The surface this binder covers combines a few strands, part of a helix and the loops around them, with hydrophobic side chains lying among charged ones. It belongs to an AAA+ superfamily protein from Indibacter alkaliphilus, possibly a single domain of it. The binder is a nanobody with three binding loops, CDR1 to CDR3, and residues are numbered sequentially along each chain, without an antibody numbering scheme.

Target: MKIHFARGAVFENLILTEILKNELNQGQKPNVYYWRDNHQNVVDIIQEKNSKLIAYEIKSSETYHLDFLKGLKYIKKLAPDTTLKLIYAGELYQEREGIQIRNWKNLE

Starting nanobody: QVQLVESGGGLVQPRGSLRLSCAASGFTFSLLGRSWYRQAPGKEREMVSTISSDSKYINYSDSVKGRFTISRDNAKNTVYLHMNSLKPEDTAVYYCNAPPPRNMPWGQGTQVTVSS

A model of the two together, with the target as the first chain:
């Protein structure tokens, strides 16, 4: 089933809900925080899991653009042991520059 | 809950020194960068210095470069700002927080006053 997202905020809430559901289904308390501001978001969501950080940049686009990685690269500098994920609506499944690129239906 | 508690401020004469401390609780301190900010009366809060979680990336604003040193002790969940060669212009309330783009709720800060 193809899901159409009219706005990025709806897509972000969907991704957040899946993260929280996965943690609760595993019997874990989610430690999830927004990491954005009113001017320019670096990344959308930060999660603490197993003494590691996971940073999620979320784009509702089906088309990959290189500028999607800007915020994750900044986090890589500030917190180098962080797992970095770009979640979007397209089909790439790969790693570029230490950043995992994933479709919204496959956050792993 | 994340709490950030700033301390170490006080009244100091010009060219004096102070060490500020930022103690953190809650969110795992060692995994995240930290920044010091300051706000002088009538001015906007400005970033002073940033340190990465592994201390390998450190940045200073031009106004404090060469005089202030940021460091961290992950075993104590504490970030420090060593302030040397203090000037009256350094008078401000100093705060610590996560680096931009998103700050966590601000603490009460610690007042630094450099006599003129």
């Amino acid at each position: 089933m193809k899901i159409h997202f009219a706005r990025g905020a709806v897509f972000e809430n969907l991704i957040l809900t899946e993260i929280l559901k996965n943690e609760l289904n595993q019997g874990q308390k989610p430690n999830v925080y927004y990491w954005r501001d009113n001017h320019q978001n670096v990344v959308d969501i930060i999660q603490e899991k197993n003494s590691k950080l996971i940073a999620y940049e979320i784009k509702s686009s089906e088309t990959y653009h290189l500028d999607f990685l800007k915020g994750l690269k900044y986090i890589k500098k500030l917190a180098p042991d962080t797992t970095l994920k770009l979640i979007y609506a397209g089909e790439l499944y790969q790693e570029r520059e230490g950043i995992q690129i994933r479709n919204w239906k496959n956050l792993e | 809950q994340v709490q950030l508690v700033e301390s170490g401020g006080g009244l100091v004469q010009p060219r004096g020194s102070l060490r500020l401390s930022c103690a953190a609780s809650g969110f795992t301190f060692s995994l995240l960068g930290r920044s010091w900010y300051r706000q002088a009366p009538g001015k906007e809060r400005e970033m002073v210095s940033t340190i990465s979680s592994d201390s390998k990336y450190i940045n200073y604003s031009d106004s404090v470069k060469g005089r202030f040193t940021i460091s961290r002790d992950n075993a104590k969940n504490t970030v420090y700002l060593h302030m040397n060669s203090l000037k009256p212009e350094d008078t401000a309330v100093y705060y610590c927080n996560a680096p931009p783009p998103r700050n966590m709720p601000w603490g009460q800060g610690t007042q630094v006053t450099v006599s003129s």

However plausible they look, all the structures and binding effects here are computed, not measured. Each round mutates the best design so far and is judged against it.

## Round 1: Position 101

What happens with tryptophan in place of Pro101, in the nanobody's CDR3?

Prediction: The mutation is tolerated, with no real gain, and is not kept. Proline rests against the target's Trp35 and Val42, whereas tryptophan meets Tyr33 and Ile46 as the binder shifts. The larger ring seems to trade one hydrophobic patch for another.

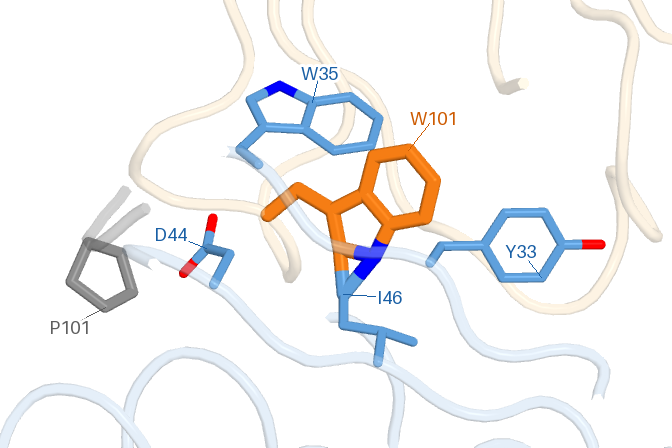
Tryptophan (orange) is overlaid on Pro101 (gray), with the target's Tyr33, Trp35, Asp44 and Ile46 in blue. Each close-up shows one of several predicted models, with close polar atoms joined by dashes; the description keeps to bonds found in a majority of the models.

## Round 2: All three loops

How does the binder fare with tyrosine in place of Phe27, valine in place of Asp54 and lysine in place of Arg102?

Prediction: Together they are damaging, and the complex cannot be modelled with confidence. In the starting design, Phe27 grazes the target's Glu48, Asp54 lies against Pro80, and Arg102 against Trp35. Lysine keeps the charge but lacks arginine's flat end, which suits an aromatic neighbour, though any of the three could be responsible.

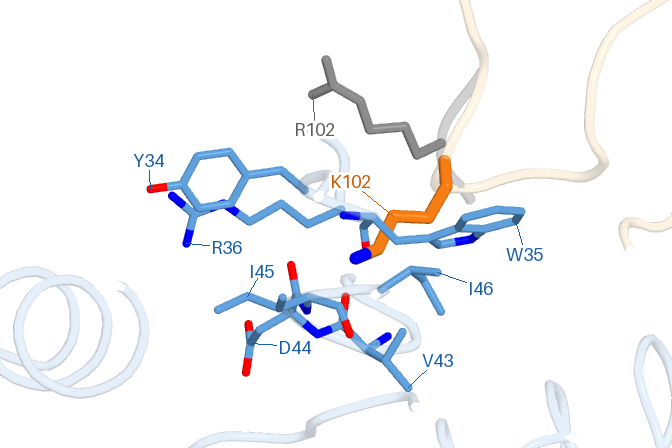
Lysine is overlaid on Arg102 near the target's Tyr34, Trp35 and Arg36.

## Round 3: Positions 27 and 57

What about leucine in place of Phe27 and lysine in place of Tyr57?

Prediction: This pair is damaging and yields no reliable pose. Phe27 has little contact to lose, but Tyr57, in CDR2, lies against the target's Lys77 and Leu78. Lysine would remove that ring and put like charges close together, a plausible but untested explanation.

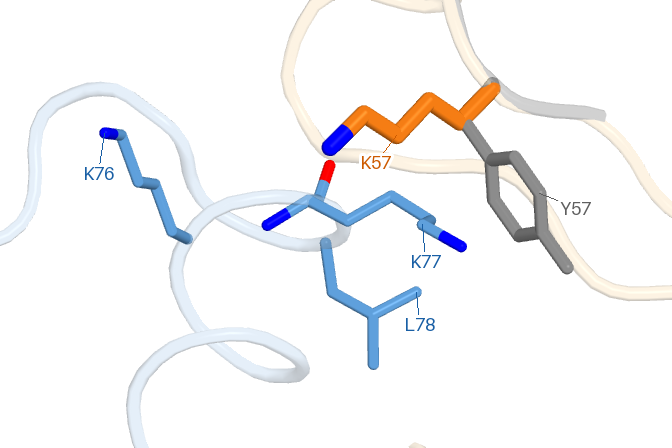
Lysine is overlaid on Tyr57 beside the target's Lys76, Lys77 and Leu78.

## Round 4: Positions 33, 52 and 101

What comes of proline in place of Gly33, glycine in place of Ser52 and tryptophan in place of Pro101?

Prediction: The combination is advantageous and becomes the best design so far. In CDR1, proline packs against the target's Leu78, which Gly33 only brushed. Position 52 does the reverse, nearly letting go of Leu78, and the binder's Pro99 loses that contact as the pose shifts. Trp101 gives up proline's contact with Val42 but gathers the target's Tyr33, Trp35 and Ile46.

Since tryptophan alone made no difference, the gain probably needs one or both of the other mutations. All three are carried forward.

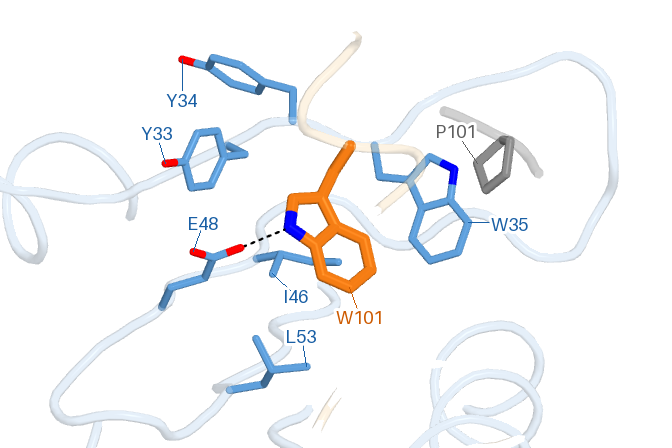
Tryptophan is overlaid on Pro101 among the target's Tyr33, Trp35 and Ile46.

## Round 5: Positions 53 and 57

How does CDR2 respond to glycine in place of Ser53 and glutamate in place of Tyr57?

Prediction: The result is severely damaging, with no dependable pose. Ser53 touches the target's Ala79 and makes a backbone-to-backbone hydrogen bond with Leu78. Glycine could keep that bond but may loosen the loop. Glutamate might attract the target's Lys77, yet it cannot cover Leu78 as a ring does.

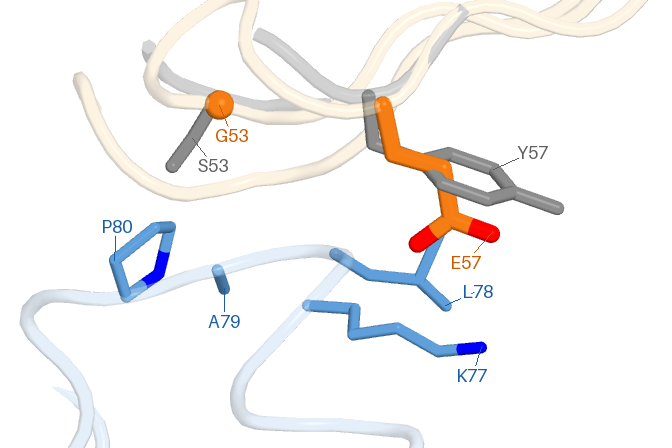
Glycine and glutamate are overlaid on Ser53 and Tyr57 near the target's Lys77, Leu78, Ala79 and Pro80.

## Round 6: Position 52

What does isoleucine in place of Gly52 do?

Prediction: This single mutation is highly damaging, and the binder can no longer be placed reliably. Glycine only skims the target's Leu78, but slight contact need not mean spare room. A bulky, branched side chain may crowd the helix or distort CDR2.

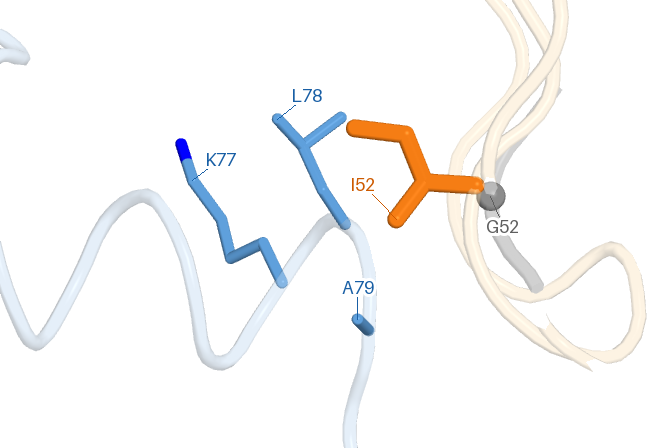
Isoleucine is overlaid on Gly52 next to the target's Lys77, Leu78 and Ala79.

## Round 7: Positions 52 and 102

And tryptophan in place of Gly52, with methionine in place of Arg102?

Prediction: These prove very damaging, leaving the pose uncertain. In the best design so far, Arg102 hydrogen-bonds to the target's Tyr33 and forms a salt bridge with Glu48, interactions methionine cannot reproduce. Tryptophan also puts bulk beside the target's Leu78, so there are two possible causes.

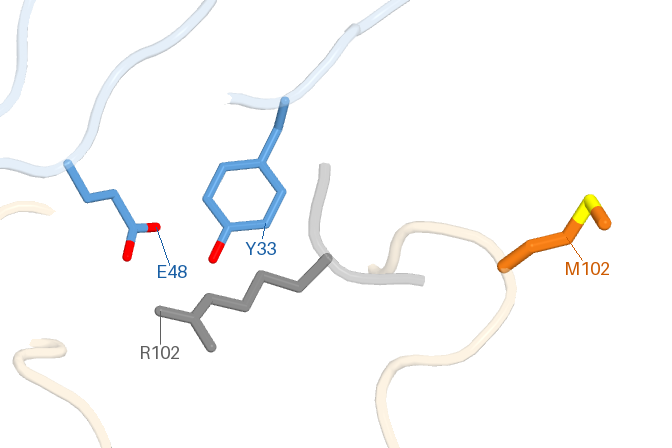
Methionine is overlaid on Arg102 near the target's Tyr33 and Glu48.

## Round 8: Positions 53 and 100

What follows from threonine in place of Ser53 and isoleucine in place of Pro100?

Prediction: The pair is advantageous, and both mutations join the best design so far. Threonine preserves serine's backbone bond to the target's Leu78 and its contact with Ala79. Where Pro100 lay against the target's Trp35, isoleucine reaches Tyr74 and Ile75 on the helix. The pose shifts, and the binder's Asn103 picks up Trp35.

An aliphatic side chain suits those hydrophobic helix residues, but neither mutation is tested alone, so the credit stays shared.

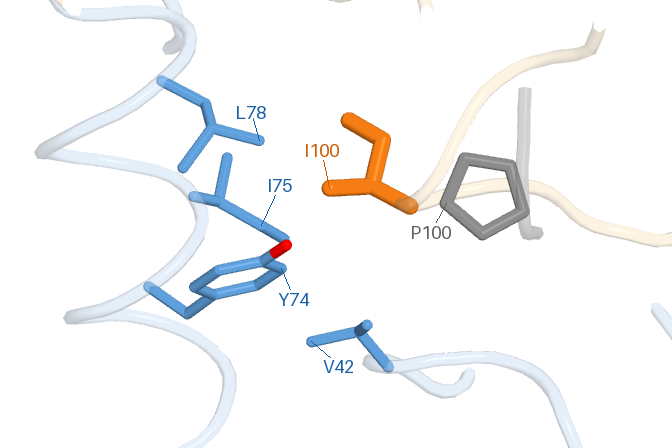
Isoleucine is overlaid on Pro100 among the target's Val42, Tyr74, Ile75 and Leu78.

## Round 9: Position 32

What is the effect of tryptophan in place of Leu32, in CDR1?

Prediction: It is strongly advantageous and is carried forward. Leucine reaches only the target's Leu53, while tryptophan keeps that contact and adds Tyr33 and Ile46. With just one mutation, the gain belongs to this position, most likely because the broad ring covers a hydrophobic patch that leucine leaves partly open.

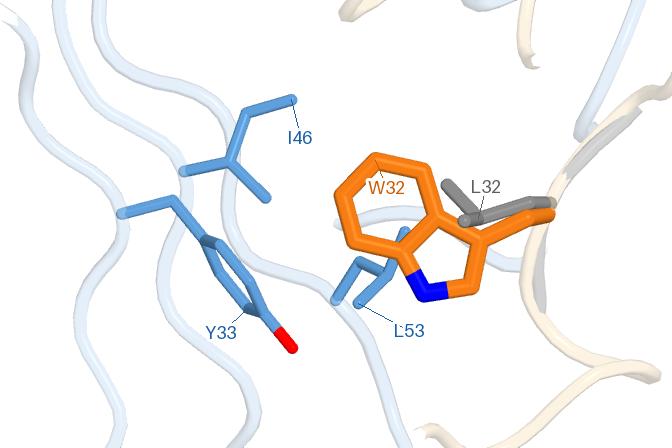
Tryptophan replaces Leu32 beside the target's Tyr33, Ile46 and Leu53.

## Round 10: Positions 57 and 102

How do tryptophan in place of Tyr57 and histidine in place of Arg102 compare?

Prediction: They are tolerated, but bring no advance and are not kept. Tryptophan lies against the target's Lys77 and Leu78 just as tyrosine does, suggesting that either ring will serve. By now Arg102 engages the target through a backbone hydrogen bond to Asn41, which histidine retains. The earlier salt bridge is already gone, perhaps explaining why arginine is replaceable.

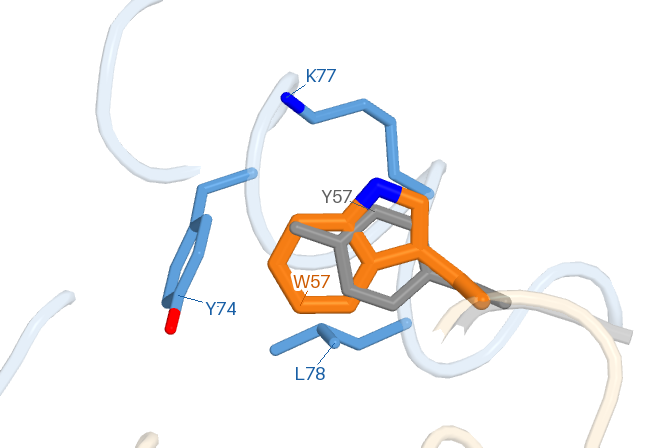
Tryptophan replaces Tyr57 near the target's Tyr74, Lys77 and Leu78.

## Round 11: Position 31

What happens with valine in place of Leu31?

Prediction: The mutation is tolerated, and the best design so far stays unchanged. Leucine spans the target's Glu48, Ser51, Lys52 and Leu53, while the shorter valine holds only Leu53. Its neighbours appear to compensate: the binder's Thr28 gains contact with Ser51 and a backbone hydrogen bond to Glu48, and Trp32 also hydrogen-bonds to Glu48.

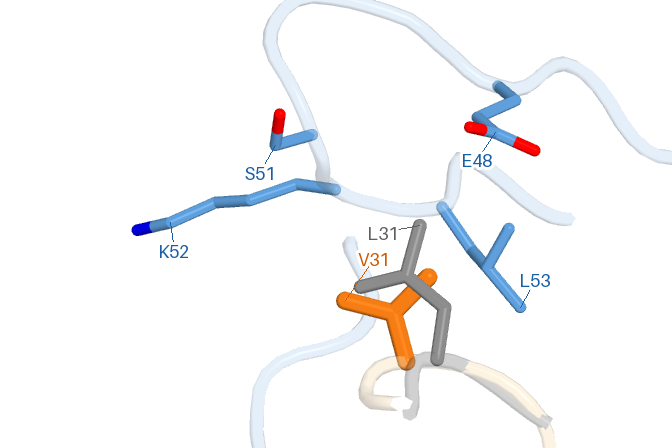
Valine replaces Leu31 beside the target's Glu48, Ser51, Lys52 and Leu53.

## Round 12: Positions 33 and 57

What about asparagine in place of Pro33 and glycine in place of Tyr57?

Prediction: The pair is heavily damaging, and no convincing pose emerges. Pro33 sits against the target's Leu78 and Ala79, and Tyr57 against Lys77 and Leu78. Making one polar and removing the other's side chain probably strips hydrophobic cover from Leu78.

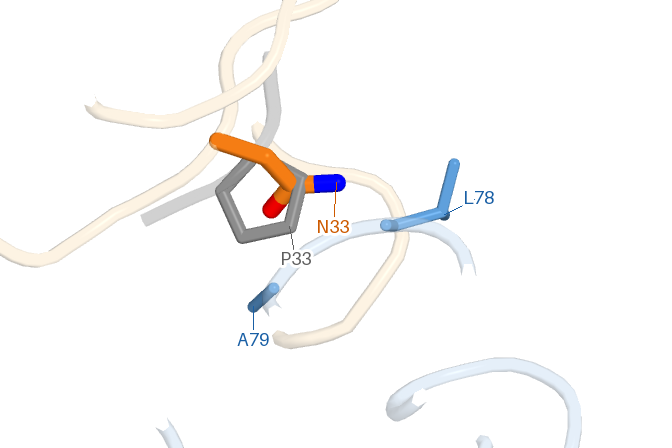
Asparagine replaces Pro33 near the target's Leu78 and Ala79.

## Round 13: Positions 31, 52 and 53

How does the design take threonine in place of Leu31, leucine in place of Gly52 and serine in place of Thr53?

Prediction: The set is badly damaging, without a trustworthy pose. Threonine is shorter and more polar than Leu31, which covers the target's Leu53 and its neighbours. Serine made the same contacts as Thr53 in earlier designs, so it is a less likely cause. Leucine at 52, beside the target's Leu78, may repeat the trouble seen with isoleucine.

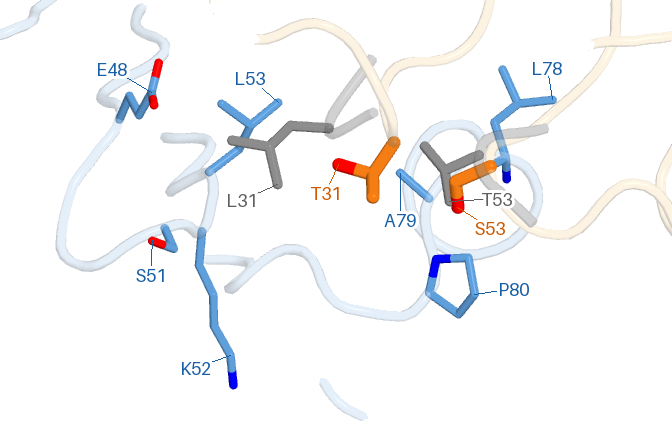
Threonine and serine are overlaid on Leu31 and Thr53, with the target's Glu48, Leu53, Leu78 and Ala79 nearby.

## Round 14: Positions 33 and 53

What results from isoleucine in place of Pro33 and leucine in place of Thr53?

Prediction: Together they are severely damaging, and the binder's placement becomes unreliable. Both original residues touch the target's Ala79, with Pro33 packing against Leu78 and Thr53 bonding to its backbone. The replacements are hydrophobic but larger, and may hold the two backbones too far apart.

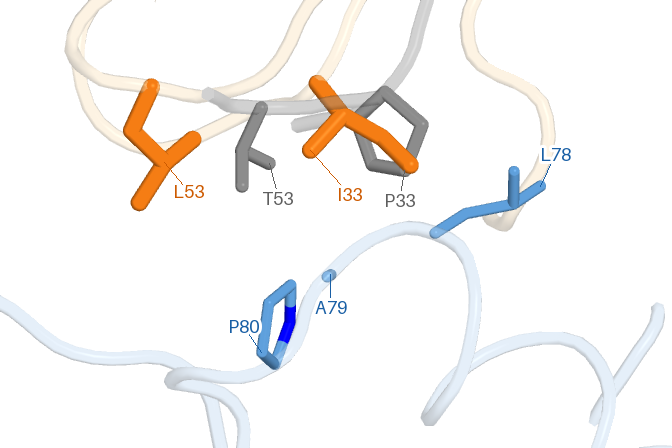
Isoleucine and leucine replace Pro33 and Thr53 near the target's Leu78, Ala79 and Pro80.

## Round 15: Positions 28, 52 and 103

What do serine in place of Thr28, phenylalanine in place of Gly52 and tyrosine in place of Asn103 do?

Prediction: The trio is very damaging and gives no credible pose. Serine could in principle keep Thr28's hydrogen bond to the target's Glu48. Tyrosine may disturb Asn103's fit against the target's Trp35 and Asn41, including a backbone bond to the latter. Phenylalanine again brings bulk near Leu78, though its share of the loss is unknown.

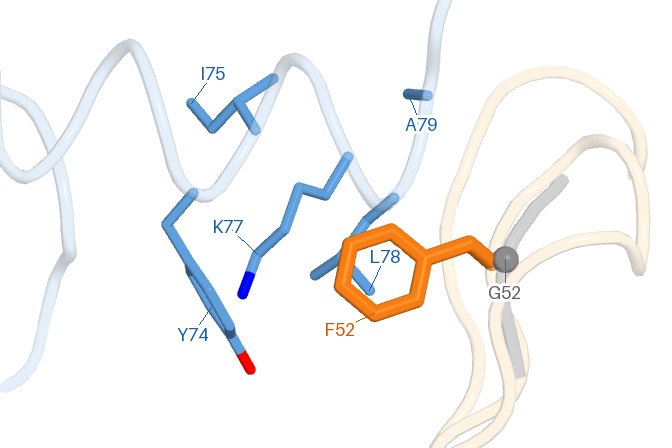
Phenylalanine is overlaid on Gly52 near the target's Tyr74, Lys77, Leu78 and Ala79.

## Round 16: Positions 27, 31 and 57

What comes of tyrosine in place of both Phe27 and Leu31, with aspartate in place of Tyr57?

Prediction: This combination is highly damaging, with the pose left unresolved. Phe27 only brushes the target's Tyr33. A ring at 31 may be too large for leucine's site by the target's Leu53, and aspartate removes the aromatic cover from Lys77 and Leu78. The effects cannot be separated.

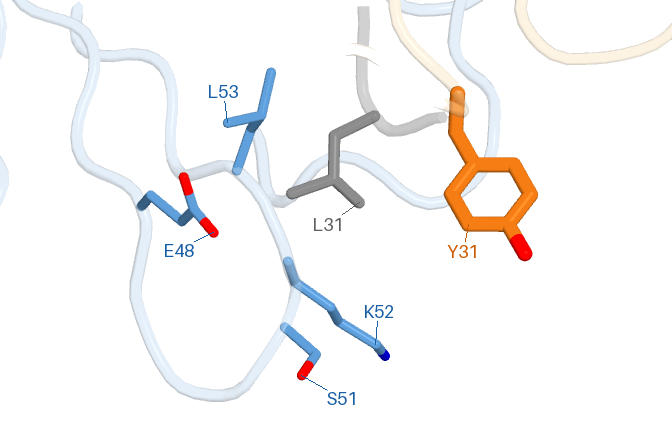
Tyrosine is overlaid on Leu31 beside the target's Glu48, Ser51, Lys52 and Leu53.

## Round 17: Position 27

What does tyrosine in place of Phe27 do by itself?

Prediction: It is damaging. Phenylalanine grazes the target's Tyr33 and tyrosine grazes Glu48, so the contacts do not explain the loss. This mutation may also have contributed in rounds 2 and 16.

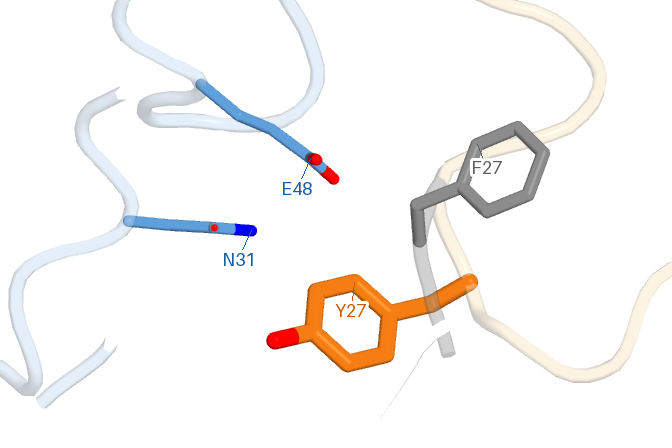
Tyrosine is overlaid on Phe27, with the target's Asn31 and Glu48 shown.

## What the predictions favor

The best design overall comes from round 9. It carries Trp32, Pro33, Gly52, Thr53, Ile100 and Trp101, and is predicted to be a large improvement on the start, although its modelled interface is only moderately confident.

Final nanobody: QVQLVESGGGLVQPRGSLRLSCAASGFTFSLWPRSWYRQAPGKEREMVSTIGTDSKYINYSDSVKGRFTISRDNAKNTVYLHMNSLKPEDTAVYYCNAPIWRNMPWGQGTQVTVSS

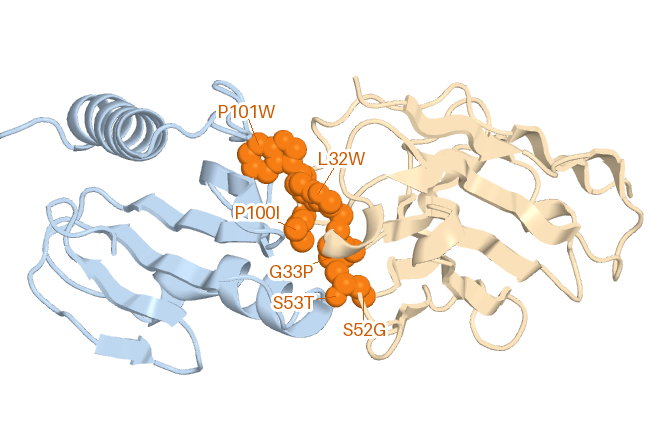
The final complex shows the target in pale blue and the nanobody in pale orange, with side chains that differ from the start as orange spheres.

The predictions favor broad hydrophobic cover of the target's Tyr33, Ile46 and Leu53. Tryptophan at binder position 32 has the clearest support, and either leucine or valine serves at 31. In CDR3, the favored design puts Ile100 against the target's Val42, Ile46, Tyr74 and Ile75, and Trp101 across the stretch from Asn41 to Ile46 as well as Tyr33 and Tyr34, though both arrived with other mutations.

Around the target's Leu78, the predictions favor a close fit: proline at binder position 33, glycine at 52, a small threonine or serine at 53 for the backbone bond, and an aromatic ring at 57. Hydrogen bonds from the binder's Thr28 to Glu48, and from positions 102 and 103 to Asn41, complete the interface.

They argue against bulk at 52 and tyrosine at 27, each supported by a single-mutation round. Larger residues at 33 and 53, and charged residues or glycine at 57, also look best avoided, although that evidence comes only from combinations.